A nanobody against YecD from Microbacterium: what the interface asks of each residue

The target is the isochorismatase family protein YecD from Microbacterium, possibly one domain of it: MIPKDPSGVSPDAALLVIDLQRGTAANPFVTPIEDVVAHAGRLATAFRAHGMPVAVATFALGGAPGRSEPEGFGDALPEVGEGPEDLRVTRTAWSAFSGTDLDQQLRARGIHRLVVVGVATSIGVESTLRDAHDRGYELVVVADAVTDLAAETHENSIGRIFPMMAQVVEAAELLTALDIRP
The binder is a nanobody of 124 residues, and its starting sequence was: QVQLVESGGGLVQTGDSLRLSCAASGRISDDDGMGWFRQAPGKERELVAAINWSGSTTYYADFAKGRFTISRDNAKNMLYLRMSSLKPEDTAVYYCAALFLDPGFLFYFFVLYWGQGTQVTVSS

Predicted starting complex, target first:
């Protein structure tokens, strides 16, 4: 459901951070990952300061027994992962909801809106947005806080898919809206 | 833990051929693929070619098709890139990578491990 609030933020919103972790950060994203992480980190700090939940979702490789995983693969990046009261889920599927208790954790806190950031735009981010849409969440995606491995897939998601289910905003718009909230 | 070490780079002339090698120390899962990336000065790192564990599926970027061949030798834990008809535009640092592949796709989801890179310079 697309939010009707012009700011895109409400007291019942949570920030959902998708796969901003050591294992994914070294990949050749089309936007410098540092810019995405900086925006996500600023939003996470602002949400915590306003008593709004931050949920950090990480991806785990899964697979056959004996599969090696790079050291620290699942570690959330410091810019987003330092909140001791943050909600945390780990999954091996595309959607952050798949095989996790994320929906239960969010509903228990009265959350009805998700502000989504992270990687990759057309994979974990899009899958999670589609799943959240079907679950009845109001959705906001932060266009300058998501990126992808290919420009074409990123542009398709941002420009065509996400507007059907979410408000598409920039980080500065949300930070400004939060600054005018008491 | 896996370490990847590239070799075979160097200075060559337009039209020459070159073979890059990548030695992996440690076990690459047979669920994973391998690939070659390159990064030219001032440009983003880009996929050149990828191969699944069995060698049954390969991918080539458009600039590489018909000129480059990726192969692997699982018994020796080696990945290769044979480059022919080299052009000045192929000048870059070439990186070996271990890839997390989805079984239904020809492209990687994530790079798991990077090599340190080997320089290829093609003069006119």
């Amino acid at each position: 459901m697309i939010p009707k609030d012009p700011s895109g933020v409400s007291p019942d919103a949570a920030l959902l951070v998708i796969d901003l972790q050591r294992g994914t950060a070294a990949n050749p994203f089309v936007t410098p990952i540092e810019d995405v992480v900086a925006h996500a980190g600023r939003l996470a700090t602002a949400f915590r300061a306003h008593g709004m939940p931050v949920a950090v979702a990480t991806f785990a490789l899964g697979g056959a027994p004996g599969r090696s995983e790079p050291e620290g693969f699942g570690d959330a990046l410091p810019e987003v992962g330092e909140g001791p009261e943050d909600l945390r889920v780990t999954r091996t599927a595309w959607s952050a909801f798949s095989g996790t208790d994320l929906d239960q954790q969010l509903r228990a806190r009265g959350i009805h809106r998700l502000v989504v950031v992270g990687v990759a735009t057309s994979i974990g981010v899009e899958s999670t947005l589609r799943d959240a849409h079907d679950r009845g969440y109001e959705l906001v995606v932060v266009a300058d806080a998501v990126t992808d491995l290919a420009a074409e897939t990123h542009e398709n998601s941002i420009g065509r898919i996400f507007p059907m289910m979410a408000q598409v905003v920039e980080a500065a718009e949300l930070l400004t809206a939060l600054d005018i909230r008491p | 833990q896996v370490q990847l070490v590239e070799s075979g780079g160097g200075l060559v002339q337009t039209g020459d051929s070159l073979r890059l090698s990548c030695a992996a120390s440690g076990r690459i899962s047979d669920d994973d693929g391998m690939g070659w990336f390159r990064q030219a000065p001032g440009k983003e790192r880009e996929l050149v070619a990828a191969i699944n564990w069995s060698g049954s599926t390969t991918y080539y970027a458009d600039f590489a098709k018909g000129r480059f061949t990726i192969s692997r030798d699982n018994a020796k834990n080696m990945l290769y890139l044979r480059m022919s008809s080299l052009k000045p535009e192929d000048t870059a640092v070439y990186y070996c990578a271990a890839l997390f592949l989805d079984p239904g796709f020809l492209f990687y989801f994530f790079v798991l491990y990077w090599g340190q890179g080997t320089q290829v310079t093609v003069s006119s």

Residues are numbered sequentially along each chain, not by an antibody scheme. The nanobody sat against a largely nonpolar surface of the target, built from loops around Asn27, Leu61 to Pro70, Trp94, Ile123 and Leu149, with Phe59 on a neighboring strand. The main charges lay in the stretch from Arg67 to Glu69.

Most of the starting contacts came from CDR3. Binder Phe100 packed on target Phe59, Leu61 and Arg67, Phe110 on Thr24, Asn27 and Phe59, and Tyr113 reached Ser68 and Pro70. From CDR1, Asp32 formed a salt bridge with Arg67. At the edge of the framework, Trp114 hydrogen-bonded to the backbone of Ala26. All structures and verdicts here were computed, and no binding was measured in the laboratory.

1. The first variant carried F109Y and Y113Q, both in CDR3. In the starting design, Phe109 packed on target Ile123, while Tyr113 hydrogen-bonded to Ser68 and packed on Pro70. The variant was a poorer predicted binder, so the start remained the current lead. The modelled pose shifted: Tyr109 packed on Leu149 instead, and Gln113 held no steady contact. Glutamine has no aromatic ring to lay against Pro70, which may explain part of the loss.

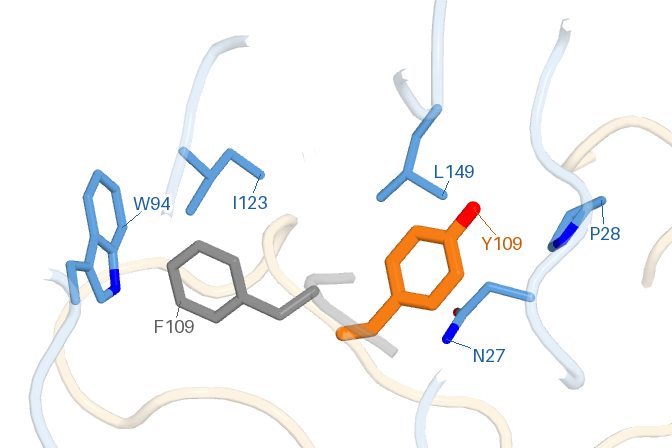
Close-up of F109Y, with the old side chain in gray, the new one in orange, and target residues Asn27, Pro28, Trp94, Ile123 and Leu149 in blue. Throughout, dashed lines are the polar contacts of just the one model drawn; the description keeps to bonds found in a majority of the models.

2. Next came S29W in CDR1 with F100I in CDR3. Ser29 only grazed target Arg67, whereas Phe100 packed on Phe59, Leu61 and Arg67. Together the mutations were predicted to be severely damaging, and the lead stood. No reliable arrangement emerged for either new side chain. Isoleucine lacks the flat ring that had covered Phe59 and Arg67, a plausible cost, though the bulky Trp29 may have contributed.

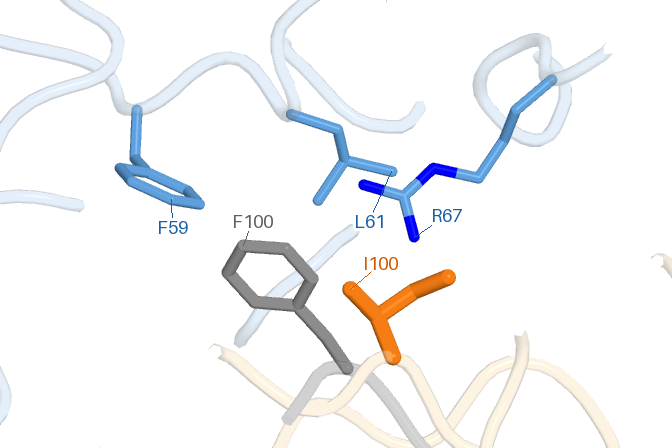
Close-up of F100I, with target residues Phe59, Leu61 and Arg67.

3. The third variant paired D32Q in CDR1 with V111Y in CDR3. Asp32 made the salt bridge to target Arg67, and the backbone of Val111 hydrogen-bonded to Asn27. The modelled interface deteriorated sharply, leaving the lead unchanged. The new contacts could not be placed with confidence. Glutamine is neutral and cannot form a salt bridge with Arg67, which probably hurt, but the pair does not separate that from the larger side chain at 111.

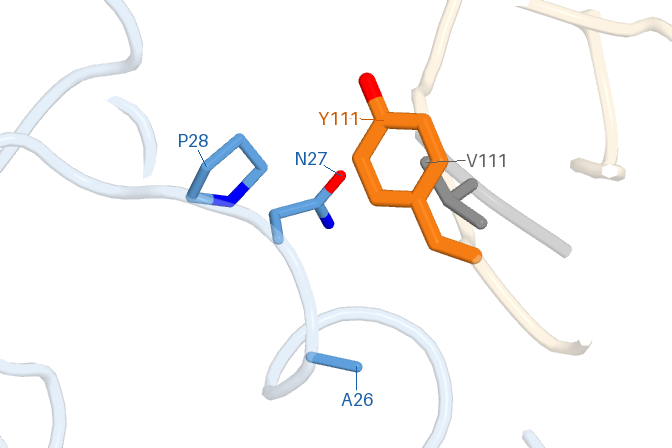
Close-up of V111Y, with target residues Ala26, Asn27 and Pro28.

4. F109E and L112D then placed two acids in CDR3. Phe109 had packed on target Ile123 and Leu112 on Leu61. This variant ranked far lower as a predicted binder and was not kept. The model gave no trustworthy position for either acid. The likely reason is that short, negatively charged side chains are poor substitutes for nonpolar ones resting on isoleucine and leucine.

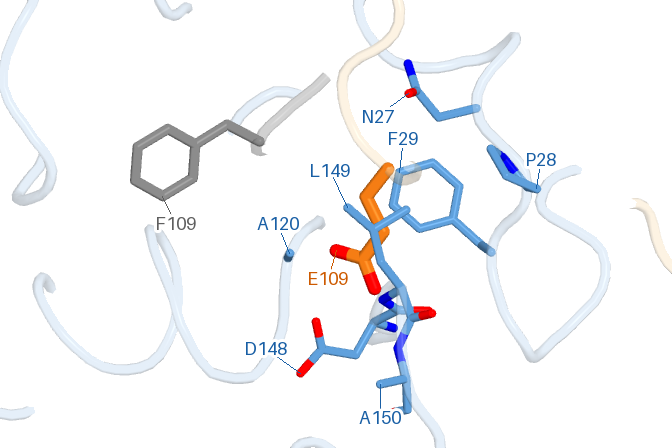
Close-up of F109E, the variant laid onto the earlier design's pose, with target residues Asn27, Pro28, Phe29, Ala120, Asp148, Leu149 and Ala150.

5. D31N in CDR1 was tried with V111T in CDR3. Asp31 lay only loosely near target Gly63, Ala64 and Arg67, and Val111 supplied its backbone hydrogen bond to Asn27. The combination was computed to be unfavorable, so the lead was retained. The pose moved, and the backbone of Thr111 now bonded to the backbone of Gly23. Leu112 gained packing on Pro70, and Asn31 still brushed Arg67. Losing the Asn27 anchor may have mattered, but the shift blurs the cause.

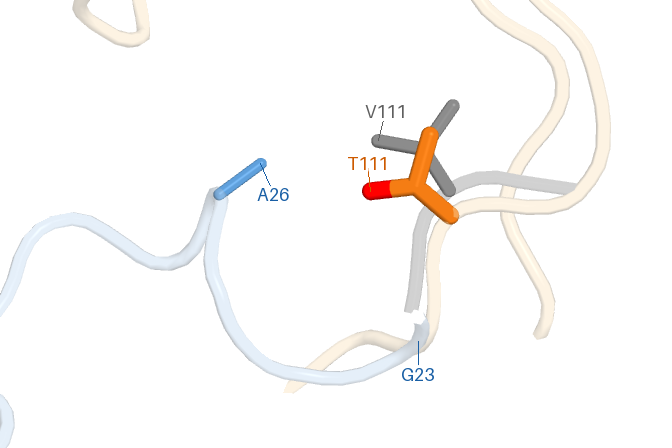
Close-up of V111T, the old binder laid onto the new pose, with target residues Gly23 and Ala26.

6. The sixth variant joined F105Y and Y113S in CDR3. Phe105 packed on target Trp94, and Tyr113 held Ser68 and Pro70. Predicted binding fell by a wide margin, and the lead was unchanged. Neither replacement settled into a dependable position. Serine is too small to replace the tyrosine's packing on Pro70, a likely contributor, although the change at 105 cannot be excluded.

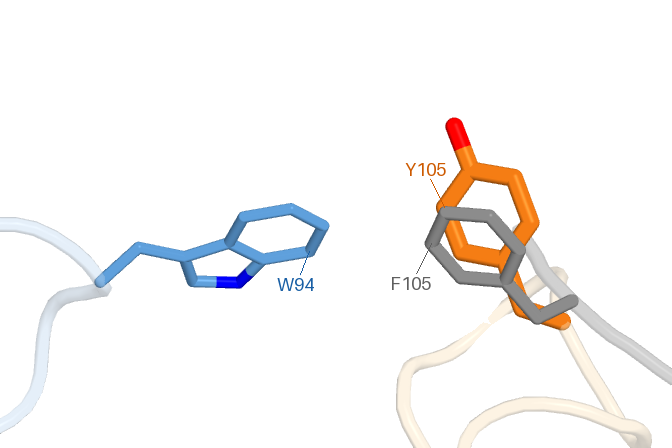
Close-up of F105Y, the variant laid onto the earlier design's pose, with target residue Trp94.

7. P103G and F110W followed, again in CDR3. Pro103 had no steady contact with the target, while Phe110 packed on Thr24, Asn27 and Phe59. The modelled interface improved, and both mutations were carried into a new current lead. Trp110 kept the old contacts and added Phe29, Val119 and Leu149. Val111 now packed on Asn27 and Leu112 on Pro70, while Phe105 lost Trp94. The larger aromatic surface of tryptophan probably helped, though glycine's flexibility at 103 may have too.

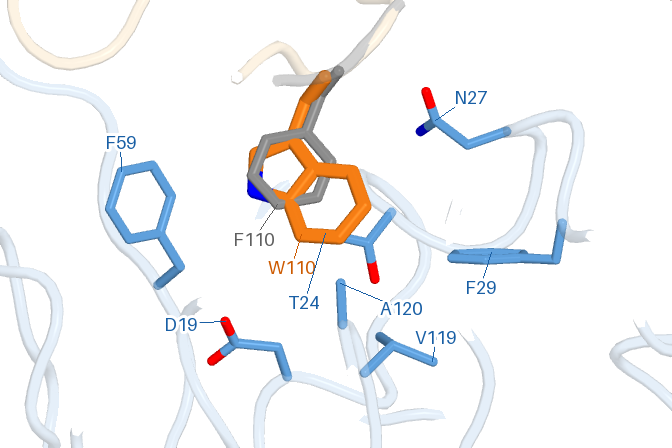
Close-up of F110W, with target residues Asp19, Thr24, Asn27, Phe29, Phe59, Val119 and Ala120.

8. On that lead, D102E was combined with Y113S. Asp102, in CDR3, hydrogen-bonded to target Trp94. Tyr113 bonded to Ser68 and the backbone of Glu69 and packed on Pro70. The pair was predicted to be highly damaging and was dropped. Glu102 kept the bond to Trp94, but Ser113 touched nothing steadily. Trp110 also lost Val119 and Leu149, and the backbone of Gln1 lost Ser68. The contacts point toward the missing tyrosine, without proving it.

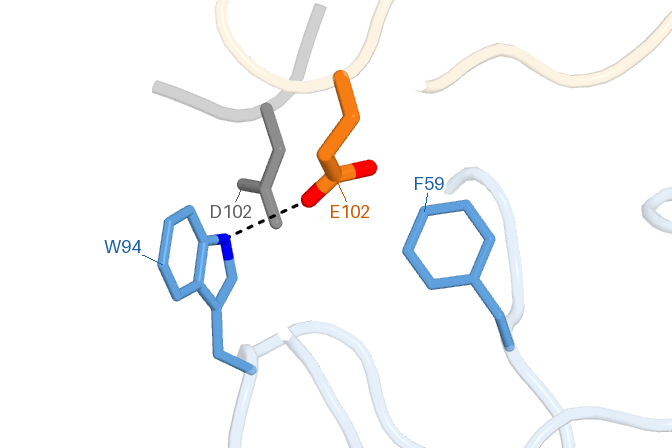
Close-up of D102E, with target residues Phe59 and Trp94.

9. The next variant held F100Y and D102L. Phe100 packed on target Phe59, Leu61 and Arg67, and Asp102 hydrogen-bonded to Trp94. It was a better predicted binder, and both mutations joined the lead. Tyr100 preserved the packing and added a hydrogen bond to the backbone of Gly62, while Leu102 gave up its predecessor's bond and lay lightly near Phe59 and Trp94. A nonpolar side chain may suit those aromatic neighbors better than an acid, but the pair leaves the credit shared.

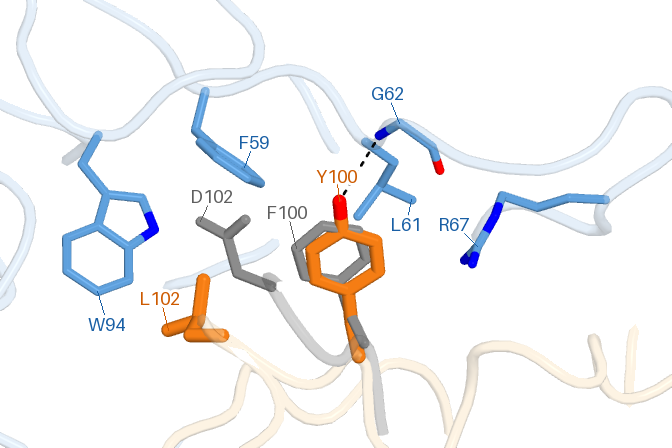
Close-up of F100Y and D102L, with target residues Phe59, Leu61, Gly62, Arg67 and Trp94.

10. S29T in CDR1 and L102P in CDR3 were then introduced. Ser29 grazed target Arg67, and Leu102 sat loosely by Phe59 and Trp94. The variant ranked lower in predicted binding, so the lead held. Thr29 packed on Arg67 and Asp31 gained a salt bridge to it, yet these additions did not compensate. Pro102 kept only a faint contact with Trp94. Proline's rigidity may have disturbed the loop, though the contacts do not settle the matter.

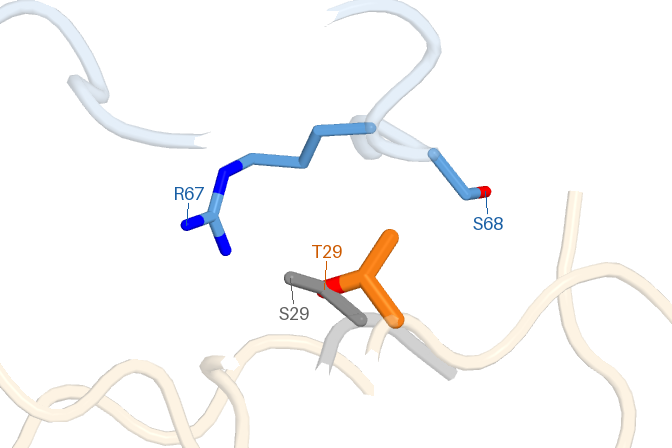
Close-up of S29T, with target residues Arg67 and Ser68.

11. D31S in CDR1 was joined to Y108R in CDR3. Asp31 lay near target Gly63, Ala64 and Arg67 with little contact, while Tyr108 packed on Ile123 and Thr153 and hydrogen-bonded to Thr153. The pair was predicted to be tolerated, with essentially no change, and the lead was kept as it was. Ser31 hydrogen-bonded to Arg67, Arg108 still packed on Ile123, and Leu102 gained packing on Trp94 and Ile123. These gains may have offset the lost Thr153 contacts.

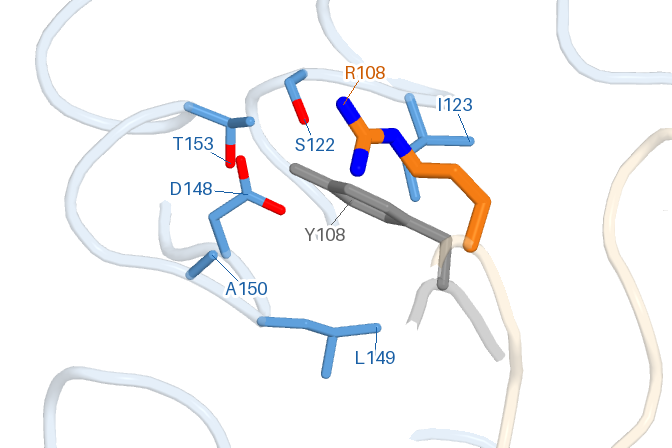
Close-up of Y108R, with target residues Ser122, Ile123, Asp148, Leu149, Ala150 and Thr153.

12. G104I and F109R came next in CDR3. Gly104 had no steady contact, and Phe109 only skimmed target Asn27 and Leu149. The change was computed to be favorable, and both mutations entered the lead. Ile104 still touched nothing steadily, but Arg109 packed on Leu149, as did Phe107. Leu102 packed on Ile123, and its backbone hydrogen-bonded to Trp94. Arginine's long hydrocarbon stretch can lie on a leucine despite its charge, a likely but unisolated benefit.

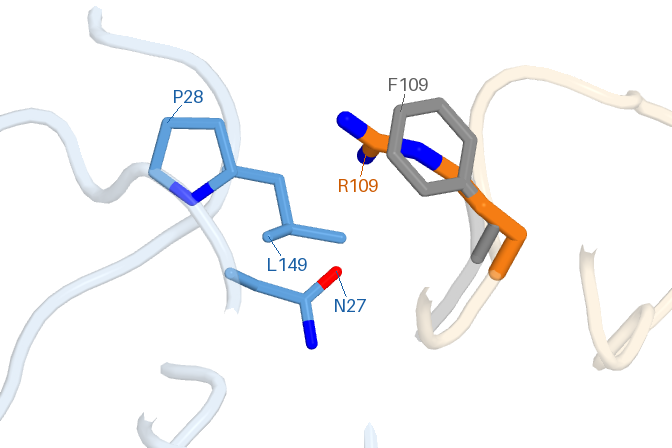
Close-up of F109R, with target residues Asn27, Pro28 and Leu149.

13. Y108V and Y113L were tested on the updated lead. Tyr108 packed on target Ile123. Tyr113 hydrogen-bonded to Ser68 and to the backbone of Ser68 and Glu69, and packed on Pro70. The modelled interface deteriorated badly, and the lead stayed put. Val108 remained on Ile123, but Leu113 held nothing steady. Phe107 lost Leu149 and Ala150, and Trp110 lost Phe73. Leucine cannot make the side-chain hydrogen bonds that tyrosine made, which fits the loss.

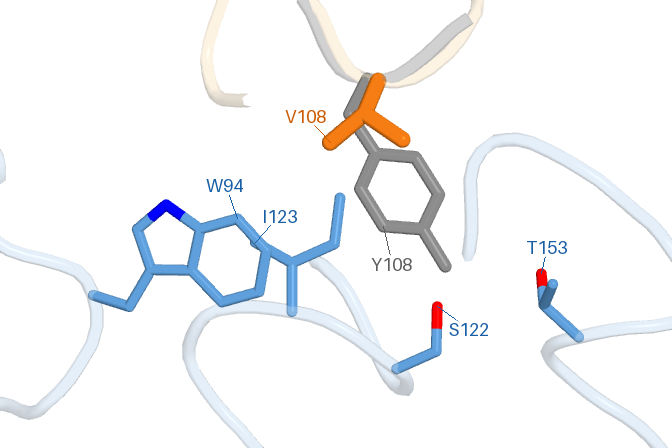
Close-up of Y108V, with target residues Trp94, Ser122, Ile123 and Thr153.

14. S29N in CDR1 accompanied Y100F, which restored the original phenylalanine in CDR3. Ser29 grazed target Arg67. Tyr100 packed on Phe59, Leu61 and Arg67 and hydrogen-bonded to the backbone of Gly62. Predicted binding was practically level, and the lead kept Ser29 and Tyr100. Phe100 retained all the packing but lost the Gly62 bond, Asn29 packed on Arg67, and Tyr113 lost its bond to the Ser68 backbone. The aromatic ring may therefore matter more than the hydroxyl.

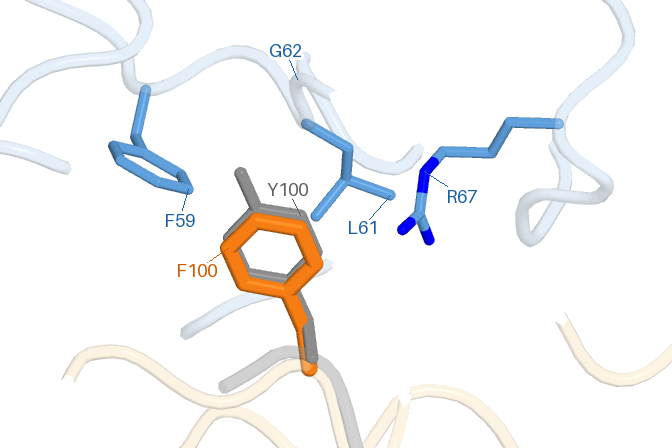
Close-up of Y100F, with target residues Phe59, Leu61, Gly62 and Arg67.

15. Y108M and W110H altered two CDR3 aromatics. Tyr108 packed on target Ile123, and Trp110 covered Thr24, Asn27, Phe29, Phe59, Phe73 and Leu149. This was a much poorer predicted binder, and the lead was untouched. The model offered no secure placement for Met108 or His110. Histidine is smaller and more polar than tryptophan, so it probably could not fill the same broad nonpolar contact.

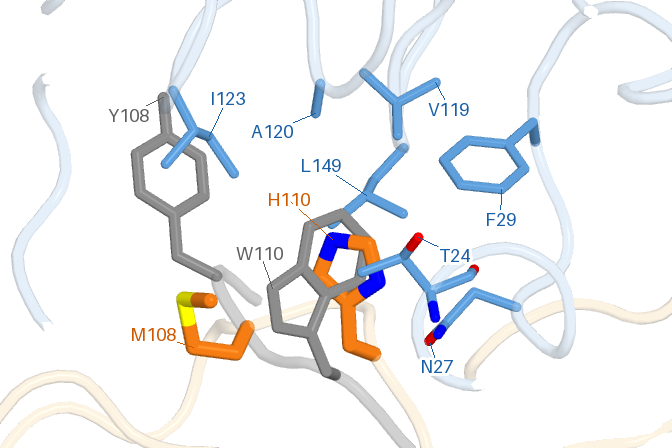
Close-up of W110H and Y108M, the variant laid onto the earlier design's pose, with target residues Thr24, Asn27, Phe29, Val119, Ala120, Ile123 and Leu149.

16. F107W and W110T were tried together. Phe107, in CDR3, packed on target Leu149 and Ala150, and Trp110 made the broad contact just described. The variant was computed to be strongly unfavorable and was discarded. Neither residue could be positioned reliably. Threonine offers a fraction of tryptophan's surface, a likely source of the loss, but an oversized Trp107 could also have played a part.

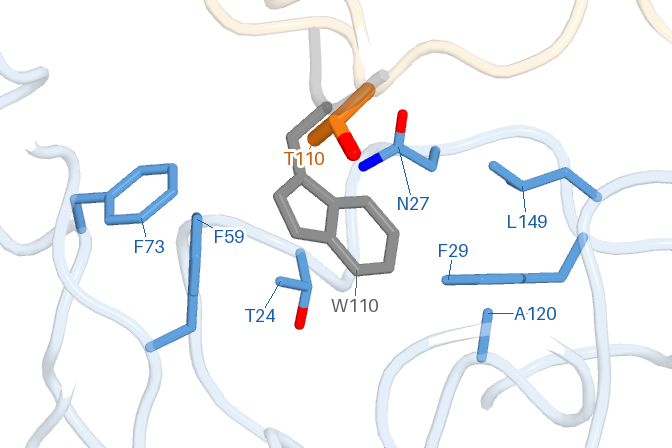
Close-up of W110T, with target residues Thr24, Asn27, Phe29, Phe59, Phe73, Ala120 and Leu149.

17. D32E in CDR1 was paired with L102K in CDR3. Asp32 held the salt bridge to target Arg67, while Leu102 packed on Phe59 and Ile123 and its backbone bonded to Trp94. Predicted binding dropped steeply, so the lead remained. Glu32 merely brushed Arg67, and Lys102 had no steady contact. Tyr108 gained Asp148 and Leu149, but Phe37 lost Pro28, and Tyr100 lost Gly62 and Arg67. A charged lysine probably suited the nonpolar surroundings of 102 poorly.

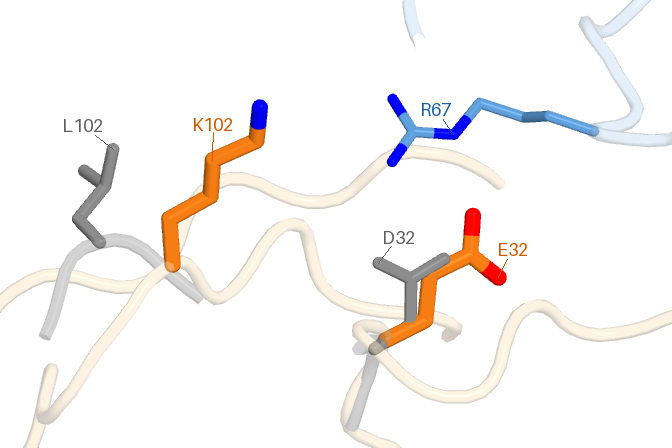
Close-up of L102K and D32E, the old binder laid onto the new pose, with target residue Arg67.

18. D32I in CDR1 and Y108D in CDR3 were combined. Asp32 formed the salt bridge to target Arg67, and Tyr108 packed on Ile123. The variant ranked far lower as a predicted binder, and the lead was not replaced. No dependable contacts could be assigned to Ile32 or Asp108. Isoleucine cannot pair with arginine's charge, and aspartate is a poor partner for Ile123, so either mutation could have done the harm.

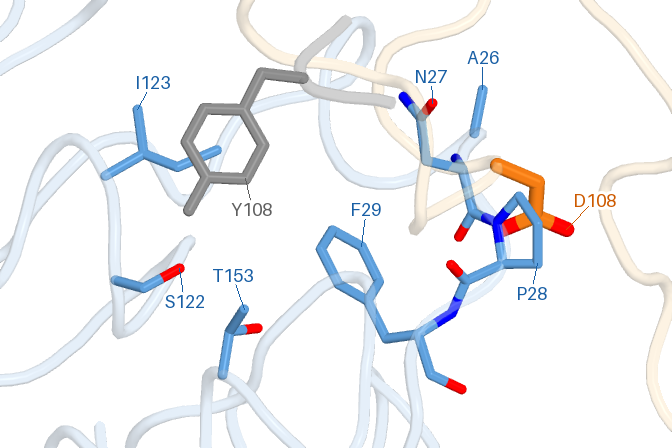
Close-up of Y108D, the variant laid onto the earlier design's pose, with target residues Ala26, Asn27, Pro28, Phe29, Ser122, Ile123 and Thr153.

The best design overall was the lead set by the twelfth variant, carrying F100Y, D102L, P103G, G104I, F109R and F110W. It was a far better predicted binder than the start, with a confidently modelled interface: QVQLVESGGGLVQTGDSLRLSCAASGRISDDDGMGWFRQAPGKERELVAAINWSGSTTYYADFAKGRFTISRDNAKNMLYLRMSSLKPEDTAVYYCAALYLLGIFLFYRWVLYWGQGTQVTVSS

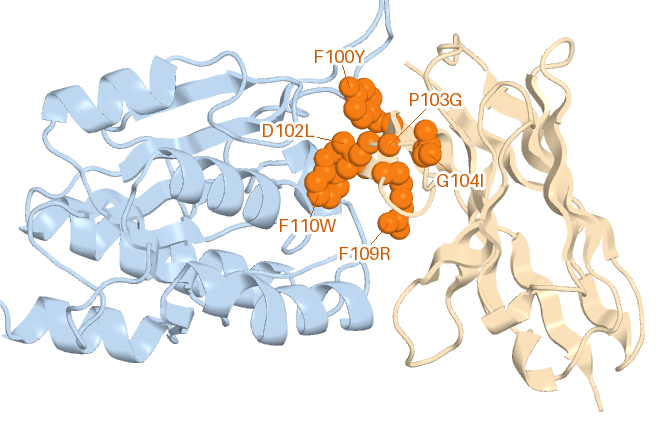
The whole final complex, with the target in pale blue, the binder in pale orange, and the side chains that differ from the start shown as orange spheres.

What this target wants from a binder, as far as the predictions favor anything, is a mostly nonpolar, aromatic CDR3 with a few well-placed polar contacts. Position 110 favored a broad aromatic, best met by tryptophan, and histidine and threonine there accompanied large losses. Position 100 favored an aromatic ring on Phe59, Leu61 and Arg67, with tyrosine and phenylalanine nearly equal. Position 113 favored tyrosine, which both packs on Pro70 and hydrogen-bonds around Ser68. Glutamine, serine and leucine all coincided with losses, always beside another mutation.

At 32, aspartate was favored for its salt bridge to Arg67, and even glutamate did not keep it. Position 102 did best with leucine, while lysine and proline came with poorer predictions. Position 109 accepted arginine against Leu149, but glutamate appeared in a much weaker variant. Tyrosine at 108 could give way to arginine with little predicted change, whereas aspartate, valine and methionine appeared only in failing pairs. The predictions also favored keeping Val111, whose backbone held Asn27, Leu112 on its nonpolar neighbors, and Phe107 on Leu149 and Ala150.

Extra contacts with Arg67 from positions 29 and 31 brought no predicted gain. The main things to avoid are acids over the nonpolar patch, small residues in place of the large aromatics, and loss of the Asp32 charge. Because every variant carried two mutations, these remain leanings to be tested one residue at a time.